# Antibody Fv variants against a PucR helix-turn-helix domain

The starting design is an antibody Fv modelled against the PucR C-terminal helix-turn-helix domain-containing protein from Nocardioidaceae, with VH supplying most of the interface. All structures and binding effects here are computed, not measured.

Target: MLTHDNGAVLGKLEEVKPHSRWILGETLEVMLLNGVDRPADVAARMEVPPSTAAYRVRLLRELLGPDLHDPAVRLAMMRALRSALPRWRAEAAYAKRRRARGNRDTCC

Starting design: VH: QVQLQQWGAGLLKPSETLSLTCAVYGGSFIDHYYSWIRQPPGKGLEWIGEIFSNGAAYYNPSLKSRVTMSVDTSKNQFSLKVSSVTAADTAVYFCARENNLNPAIEVWGKGTTVTVSS VL: QSVLTQPPSASGTPGQRVSISCSGSSSKLERRLVWWYQQLPGTAPKLLIFRNNKRPSGVPDRFSGSKSGTSASLAISGLRSEDEADYYCAAWDKSLYDWVFGTGTKVTVL

The predicted pose of the binder on its target:
């Protein structure tokens, strides 16, 4: 418990815009649950083109750095991710509705 | 390197619909935010709105009633429509792509001059 | 919609330091991140500073940004003739998901 901090272990991923953050979070979950790191394996599991998977994996490597490959940190990442993904999905869905309607719904 | 090319009708009459298209070259279209920004002659930049590659869009509230954005992922393109134009819509219109890490409006098209006759 | 106010112009001689302010009309700027753009005559804007004080690759370190409370600043040290351009701040509010550009500052190199 003392070494576990959901926000800290997901680091810069928390700061990504809602749609991208949700997609990258789902990608990270696939990588952690299935023990895969190669874009081709990620692409197959997510049913996306290899170039899309390569882009998502590259972004995660840039955001998370070498911790992405540390087994102890990956366990903490998975716990943090399970807590965050439902919220990130909801925030992306809310942001989509808000952007389609503009700011008028939030003025009051 | 990622580049944007944009096109559309540059001369309109009042009440017509402005329609602009922007194509993405040299990089991935998917999973990015795309923006339209305009600049009236001699004036500053005005953000029109943005759209994510899945079609989710957000518009400047002052323009929202007249603005529509769309994506065509099969062509790596995104588009802007502004209905019921007036002389106040005369501007250079820029398309742009955001950097997902920062976020930041980072890659810009060269602009399309749109003139609405008085 | 928010307004970001900048001075209409600023000037300096080569080698001097020029600072451009960007201020909001509401307390919301205190929670917003600020970007800076350079627009050379006849061209599209170019990103200089993102998230208050960070430089993209390729932007010289003589460009620096800062933010304090309701105000942000772009500084150009070692001013050069090629810095003659219009400069715009922009704000991104993560909670409101909203972009706004500043009024713009024309920098003249004397």

Numbering is sequential along each chain. Binder residues are marked VH or VL, and all others belong to the target.

Target K17 sits among VH Y33, VH P103 and VL W92, forming salt bridges with VH E50 and VH E98. Nearby, CDR-H2 covers H19 and reaches K96 and R99. CDR-H1 and CDR-H3 meet the helix bearing Y55, R56 and L59. Each candidate is built on and compared with the reference, the best design up to that point.

## Around target K17 and the Y55 helix

The first candidate is VL W92->Y, replacing a CDR-L3 tryptophan that lies against K17. This variant is predicted to bind more favorably than the starting design, and it becomes the reference. The tyrosine keeps the K17 contact, and VL Y97 gains a hydrogen bond to E91. The smaller ring may let the loop settle better, though the contacts do not establish the cause.

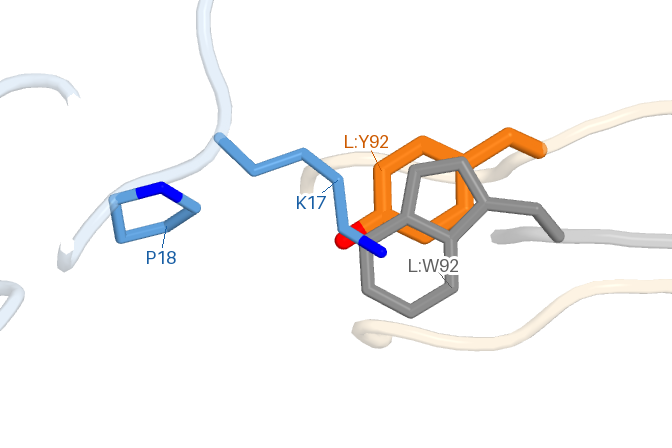
VL W92->Y beside target K17 and P18, with the old side chain gray, the new one orange and target residues blue. Throughout, dashed lines are the polar contacts of just the one model drawn; the discussion ignores those that don't recur across predictions.

VH A56->S/E98->D changes an alanine that touches H19 and K96 and a glutamate paired with K17. Incorporating these edits is predicted to reduce affinity, so neither is kept. The serine touches only H19, the aspartate still pairs with K17, and VL Y97 loses its bond to E91. Either the lost K96 contact or the shorter acid's reach could be responsible.

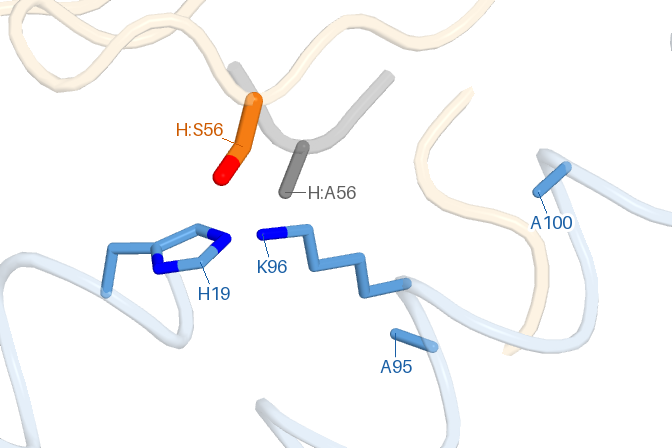
VH A56->S with target H19, A95 and K96.

VH D31->Y/L101->W puts large aromatics at two sites. The CDR-H1 aspartate rests on Y55 and forms a salt bridge with R56, while the CDR-H3 leucine lies against L59, E62 and L63. This variant is predicted to be a far weaker binder than the reference and is dropped. It cannot be placed reliably on the target, so crowding and the loss of charge are only possible explanations.

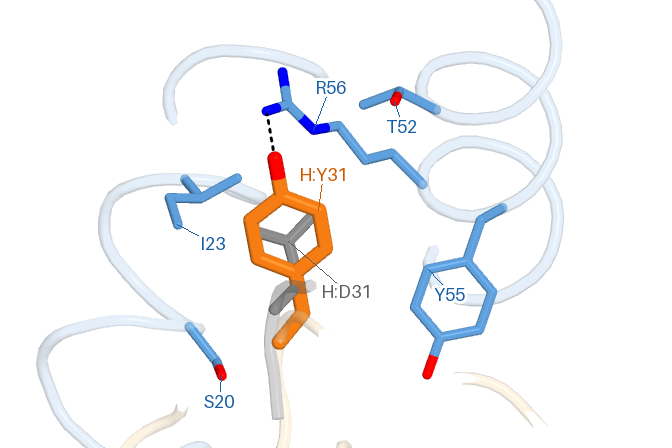
VH D31->Y with target I23, Y55 and R56.

VH A56->S/VL K94->R combines the edit beside H19 and K96 with one at a CDR-L3 lysine that pairs with E15 in the reference. In the modelled complex, the variant binds about as favorably as the reference, which stays. The serine again lacks the K96 contact, and the arginine leaves E15 and sits near the like-charged R21. The serine therefore looks tolerable, casting suspicion on VH E98->D in the earlier pair, although neither is tested alone.

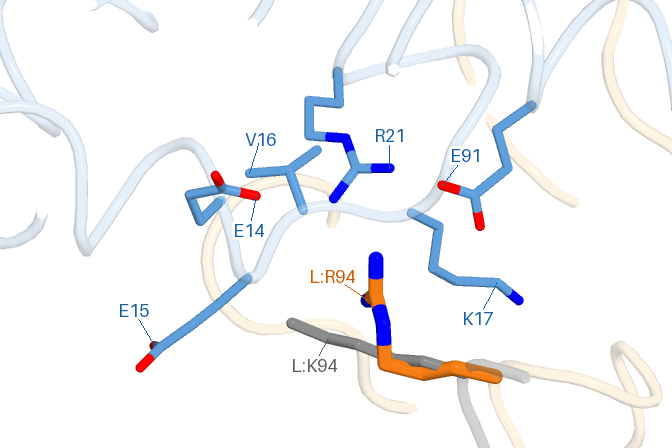
VL K94->R with target E15, K17 and R21.

VH E50->Q removes the charge from a CDR-H2 glutamate that forms a salt bridge with K17. This edit is expected to reduce affinity and is not kept. Glutamine is similar in size and still hydrogen-bonds to the lysine, which suggests that the negative charge contributes something a neutral partner cannot.

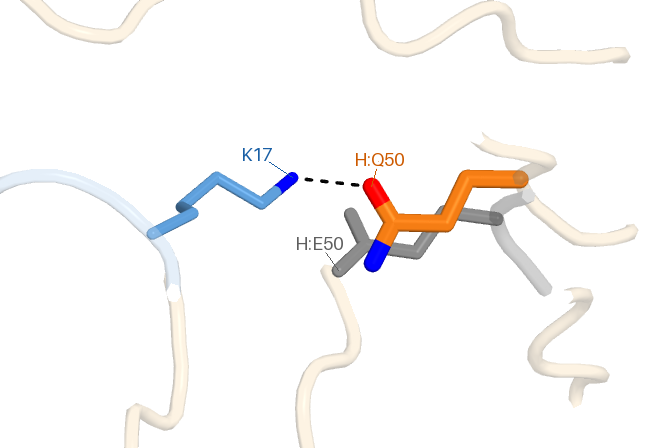
VH E50->Q beside target K17.

VL L33->I alters a CDR-L1 leucine that only grazes E15. The variant is predicted to be little different from the reference in binding, and the leucine stays. Isoleucine makes no lasting contact with the target, so the original touch probably contributes little.

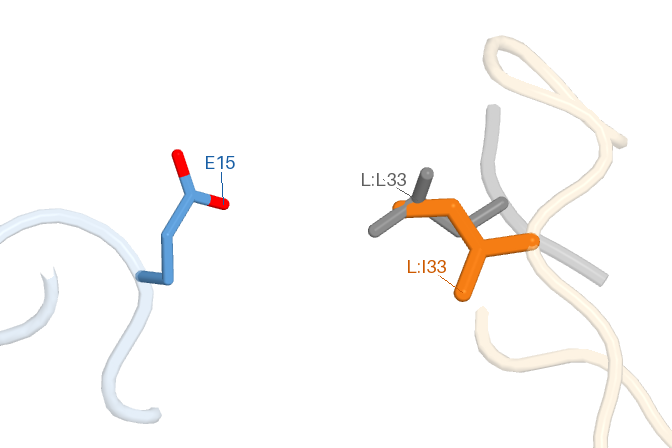
VL L33->I near target E15.

## The VH loops and CDR-L3

VH D31->P/VL Y97->F replaces the aspartate that meets Y55 and R56, along with a tyrosine that touches P18 and hydrogen-bonds to E91. In the modelled complex, this variant binds far less favorably than the reference, and it is set aside. Proline lies against I23 and Y55 but offers R56 no salt bridge, and phenylalanine touches P18 and A95 without bonding to E91.

Elsewhere, VH N100 loses its hydrogen bond to Y55, while VH S28 comes against Y55 and VL Y92 bonds to K17. The polar losses plausibly outweigh these gains, but this candidate cannot separate the two edits.

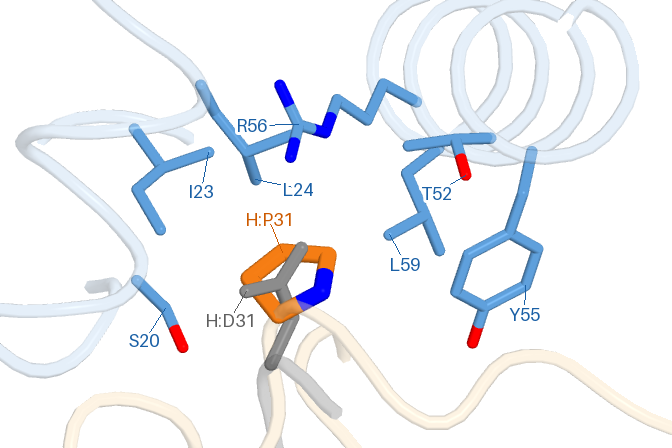
VH D31->P with target I23, Y55 and R56.

VH F52->Q/Y59->D removes two CDR-H2 aromatics. The phenylalanine covers H19, S20 and I23, whereas the tyrosine just brushes R99. Together the edits are predicted to reduce affinity sharply, and both are discarded. No dependable bound arrangement emerges. Given its broader contact, the phenylalanine seems the more costly loss, though an effect of the new aspartate is also possible.

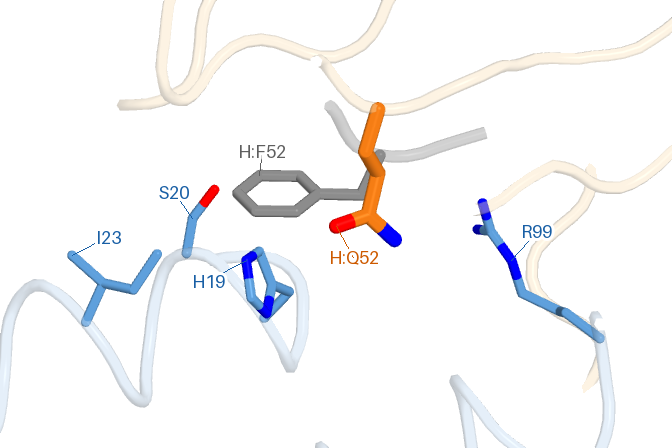
VH F52->Q with target H19, S20 and I23.

VH N54->W/VL Y92->D enlarges an asparagine at the fringe of H19 and K96 and replaces the ring against K17 with an acid. The variant is computed to be a much weaker binder, so the reference stands. Its position on the target is too uncertain to read contacts from. Added bulk in CDR-H2, loss of the ring, or both could be at fault.

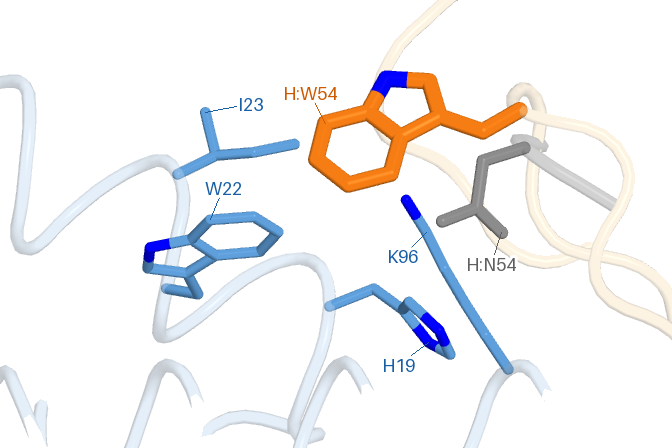
VH N54->W with target H19, W22, I23 and K96.

VH L101->V/VL Y92->D shortens the leucine lying on L59, E62 and L63 and again replaces the ring beside K17. This variant is predicted to bind far less favorably than the reference and is not carried forward. Valine keeps the leucine's partners, but the aspartate has no stable target contact and VL Y97 loses its bond to E91. This points tentatively to the missing ring: a short acid appears unable to replace a flat surface against the lysine, despite its opposite charge.

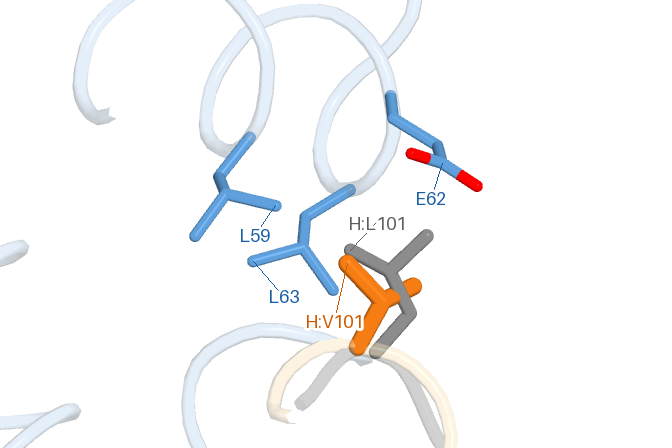
VH L101->V with target L59, E62 and L63.

## CDR-H1 and CDR-H2 against target Y55 and H19

VH D31->Y, now on its own, replaces the aspartate that rests on Y55 and pairs with R56. Incorporating it is predicted to reduce affinity greatly, and the aspartate stays. The model again finds no reliable placement. This edit alone could thus account for the result of VH D31->Y/L101->W, leaving the tryptophan's effect unknown.

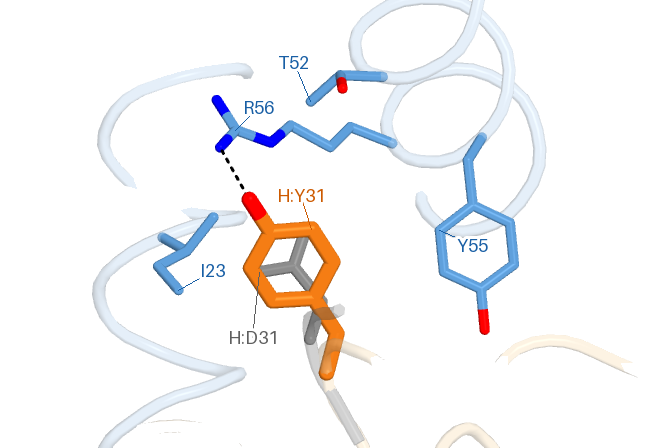
VH D31->Y with target I23, T52, Y55 and R56.

VH D31->P puts proline alone at the same site beside Y55 and R56. The variant is predicted to be a far weaker binder than the reference and is dropped. Proline touches I23 and Y55, but the salt bridge disappears, as do the hydrogen bonds from VH N100 to Y55 and VL Y97 to E91. New contacts of VH S28 with Y55 and VL Y97 with A95 do not compensate. Tyrosine and proline differ greatly in shape, so their shared lack of charge is the simplest explanation, though proline may also distort the loop.

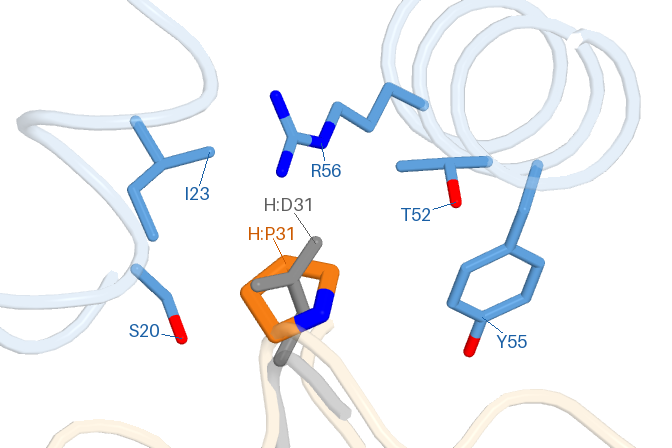
VH D31->P with target S20, I23, Y55 and R56.

VH A56->D introduces an acid where alanine touches H19 and K96. The variant is computed to bind about as favorably as the reference, which is retained. The aspartate keeps those neighbors and hydrogen-bonds to H19, and VH Y33 also gains a bond to H19. Meanwhile VL Y97 trades its E91 bond for contact with A95. The new bonds may only repay that loss or the cost of taking an acid out of water.

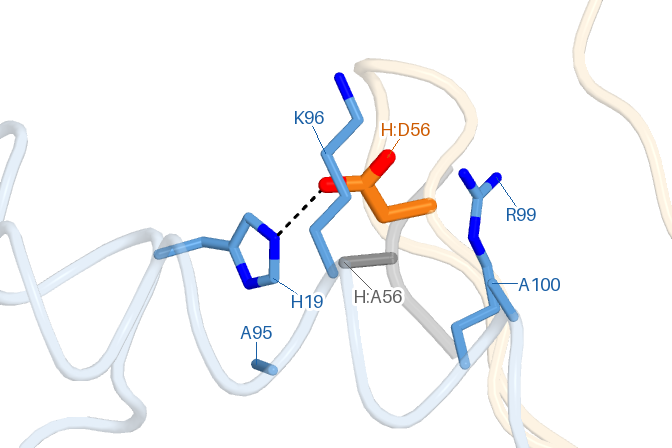
VH A56->D with target H19, K96 and R99.

VH S28->L/I30->V changes two CDR-H1 residues, neither in lasting contact with the target. Incorporating the pair is predicted to boost affinity, and this candidate becomes the reference. Leucine lies against T52 and Y55, valine skims T52, and VH E98 now rests against K17 as well as pairing with it. The leucine probably helps by covering more of the helix with a nonpolar side chain, although no candidate isolates it.

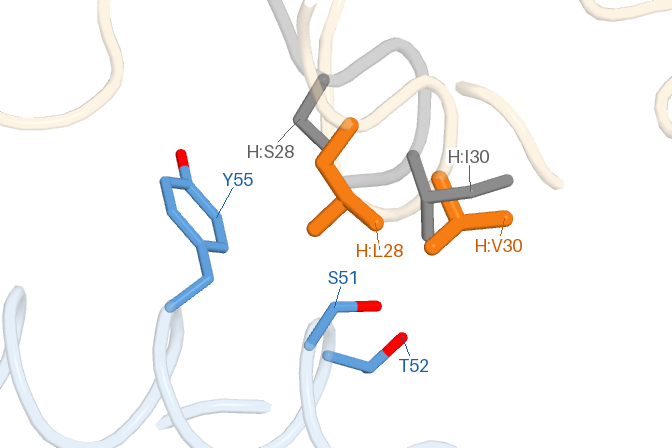
VH S28->L/I30->V with target S51, T52 and Y55.

## The walls of the K17 pocket

VH Y33->Q replaces a tyrosine that lies against K17 and H19 and hydrogen-bonds to the H19 backbone. This variant is predicted to be a weaker binder than the new reference and is not kept. Glutamine still touches K17 but no longer engages H19, suggesting that the ring and its hydroxyl are needed to span both residues.

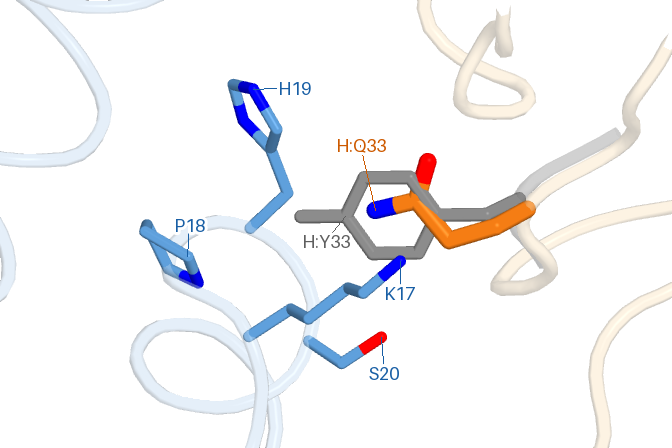
VH Y33->Q with target K17, P18 and H19.

VH E50->D/VL L96->Y shortens an acid paired with K17 and changes a CDR-L3 leucine that makes no persistent target contact. In the modelled complex, the variant binds about as favorably as the reference, and neither edit is adopted. Aspartate preserves the salt bridge, and the tyrosine finds no steady partner. Set beside VH E50->Q, this suggests that charge matters more than length at this position.

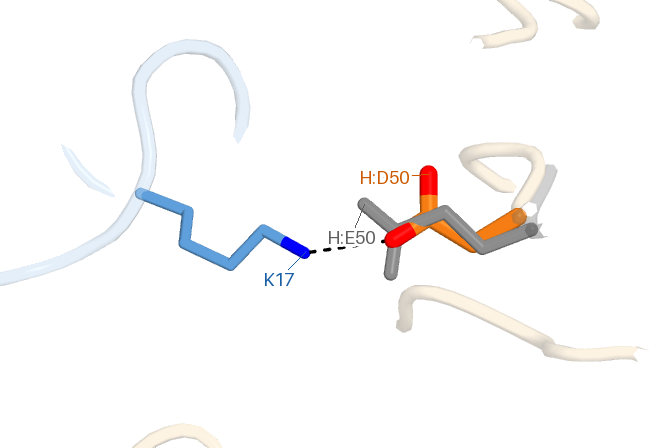
VH E50->D beside target K17.

## The whole interface

The best design overall carries VH S28->L/VH I30->V/VL W92->Y. It is predicted to bind far more favorably than the starting design, and its interface is modelled with confidence.

Final design: VH: QVQLQQWGAGLLKPSETLSLTCAVYGGLFVDHYYSWIRQPPGKGLEWIGEIFSNGAAYYNPSLKSRVTMSVDTSKNQFSLKVSSVTAADTAVYFCARENNLNPAIEVWGKGTTVTVSS VL: QSVLTQPPSASGTPGQRVSISCSGSSSKLERRLVWWYQQLPGTAPKLLIFRNNKRPSGVPDRFSGSKSGTSASLAISGLRSEDEADYYCAAYDKSLYDWVFGTGTKVTVL

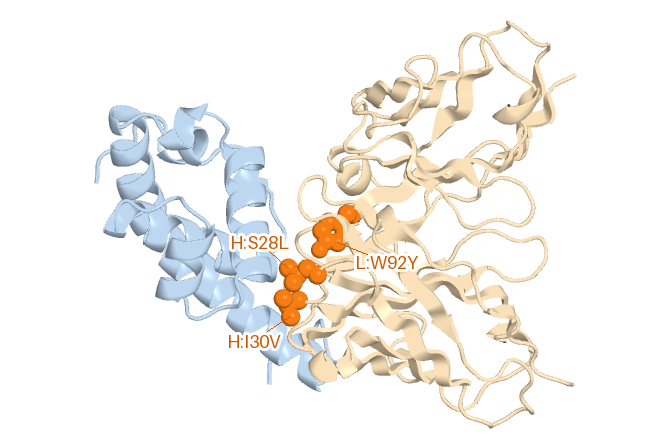
The final complex, with the target pale blue, the binder pale orange and side chains that differ from the start as orange spheres.

Around target K17, the predictions favor a pocket of acids and aromatic rings. VH position 50 appears to accept glutamate or aspartate, while glutamate is the safer choice at VH position 98. Tyrosine is preferred at VH position 33 and VL position 92. Beside the pocket, VH F52 covers H19 and I23 and seems worth keeping, on the evidence of a paired edit.

Along the Y55 helix, the predictions favor aspartate at VH position 31, facing R56. The best design also has VH H32 and VH N100 hydrogen-bonding to Y55, with leucines on either side: VH L28, introduced together with VH V30, against T52 and Y55, and VH L101 against L59, E62 and L63.

The modelled results argue against removing the charge from VH D31 or VH E50, and against trading the interface's aromatic rings for smaller polar side chains. The edits tried at VH position 56 and VL positions 33, 94 and 96 bring no predicted gain, even where they add hydrogen bonds.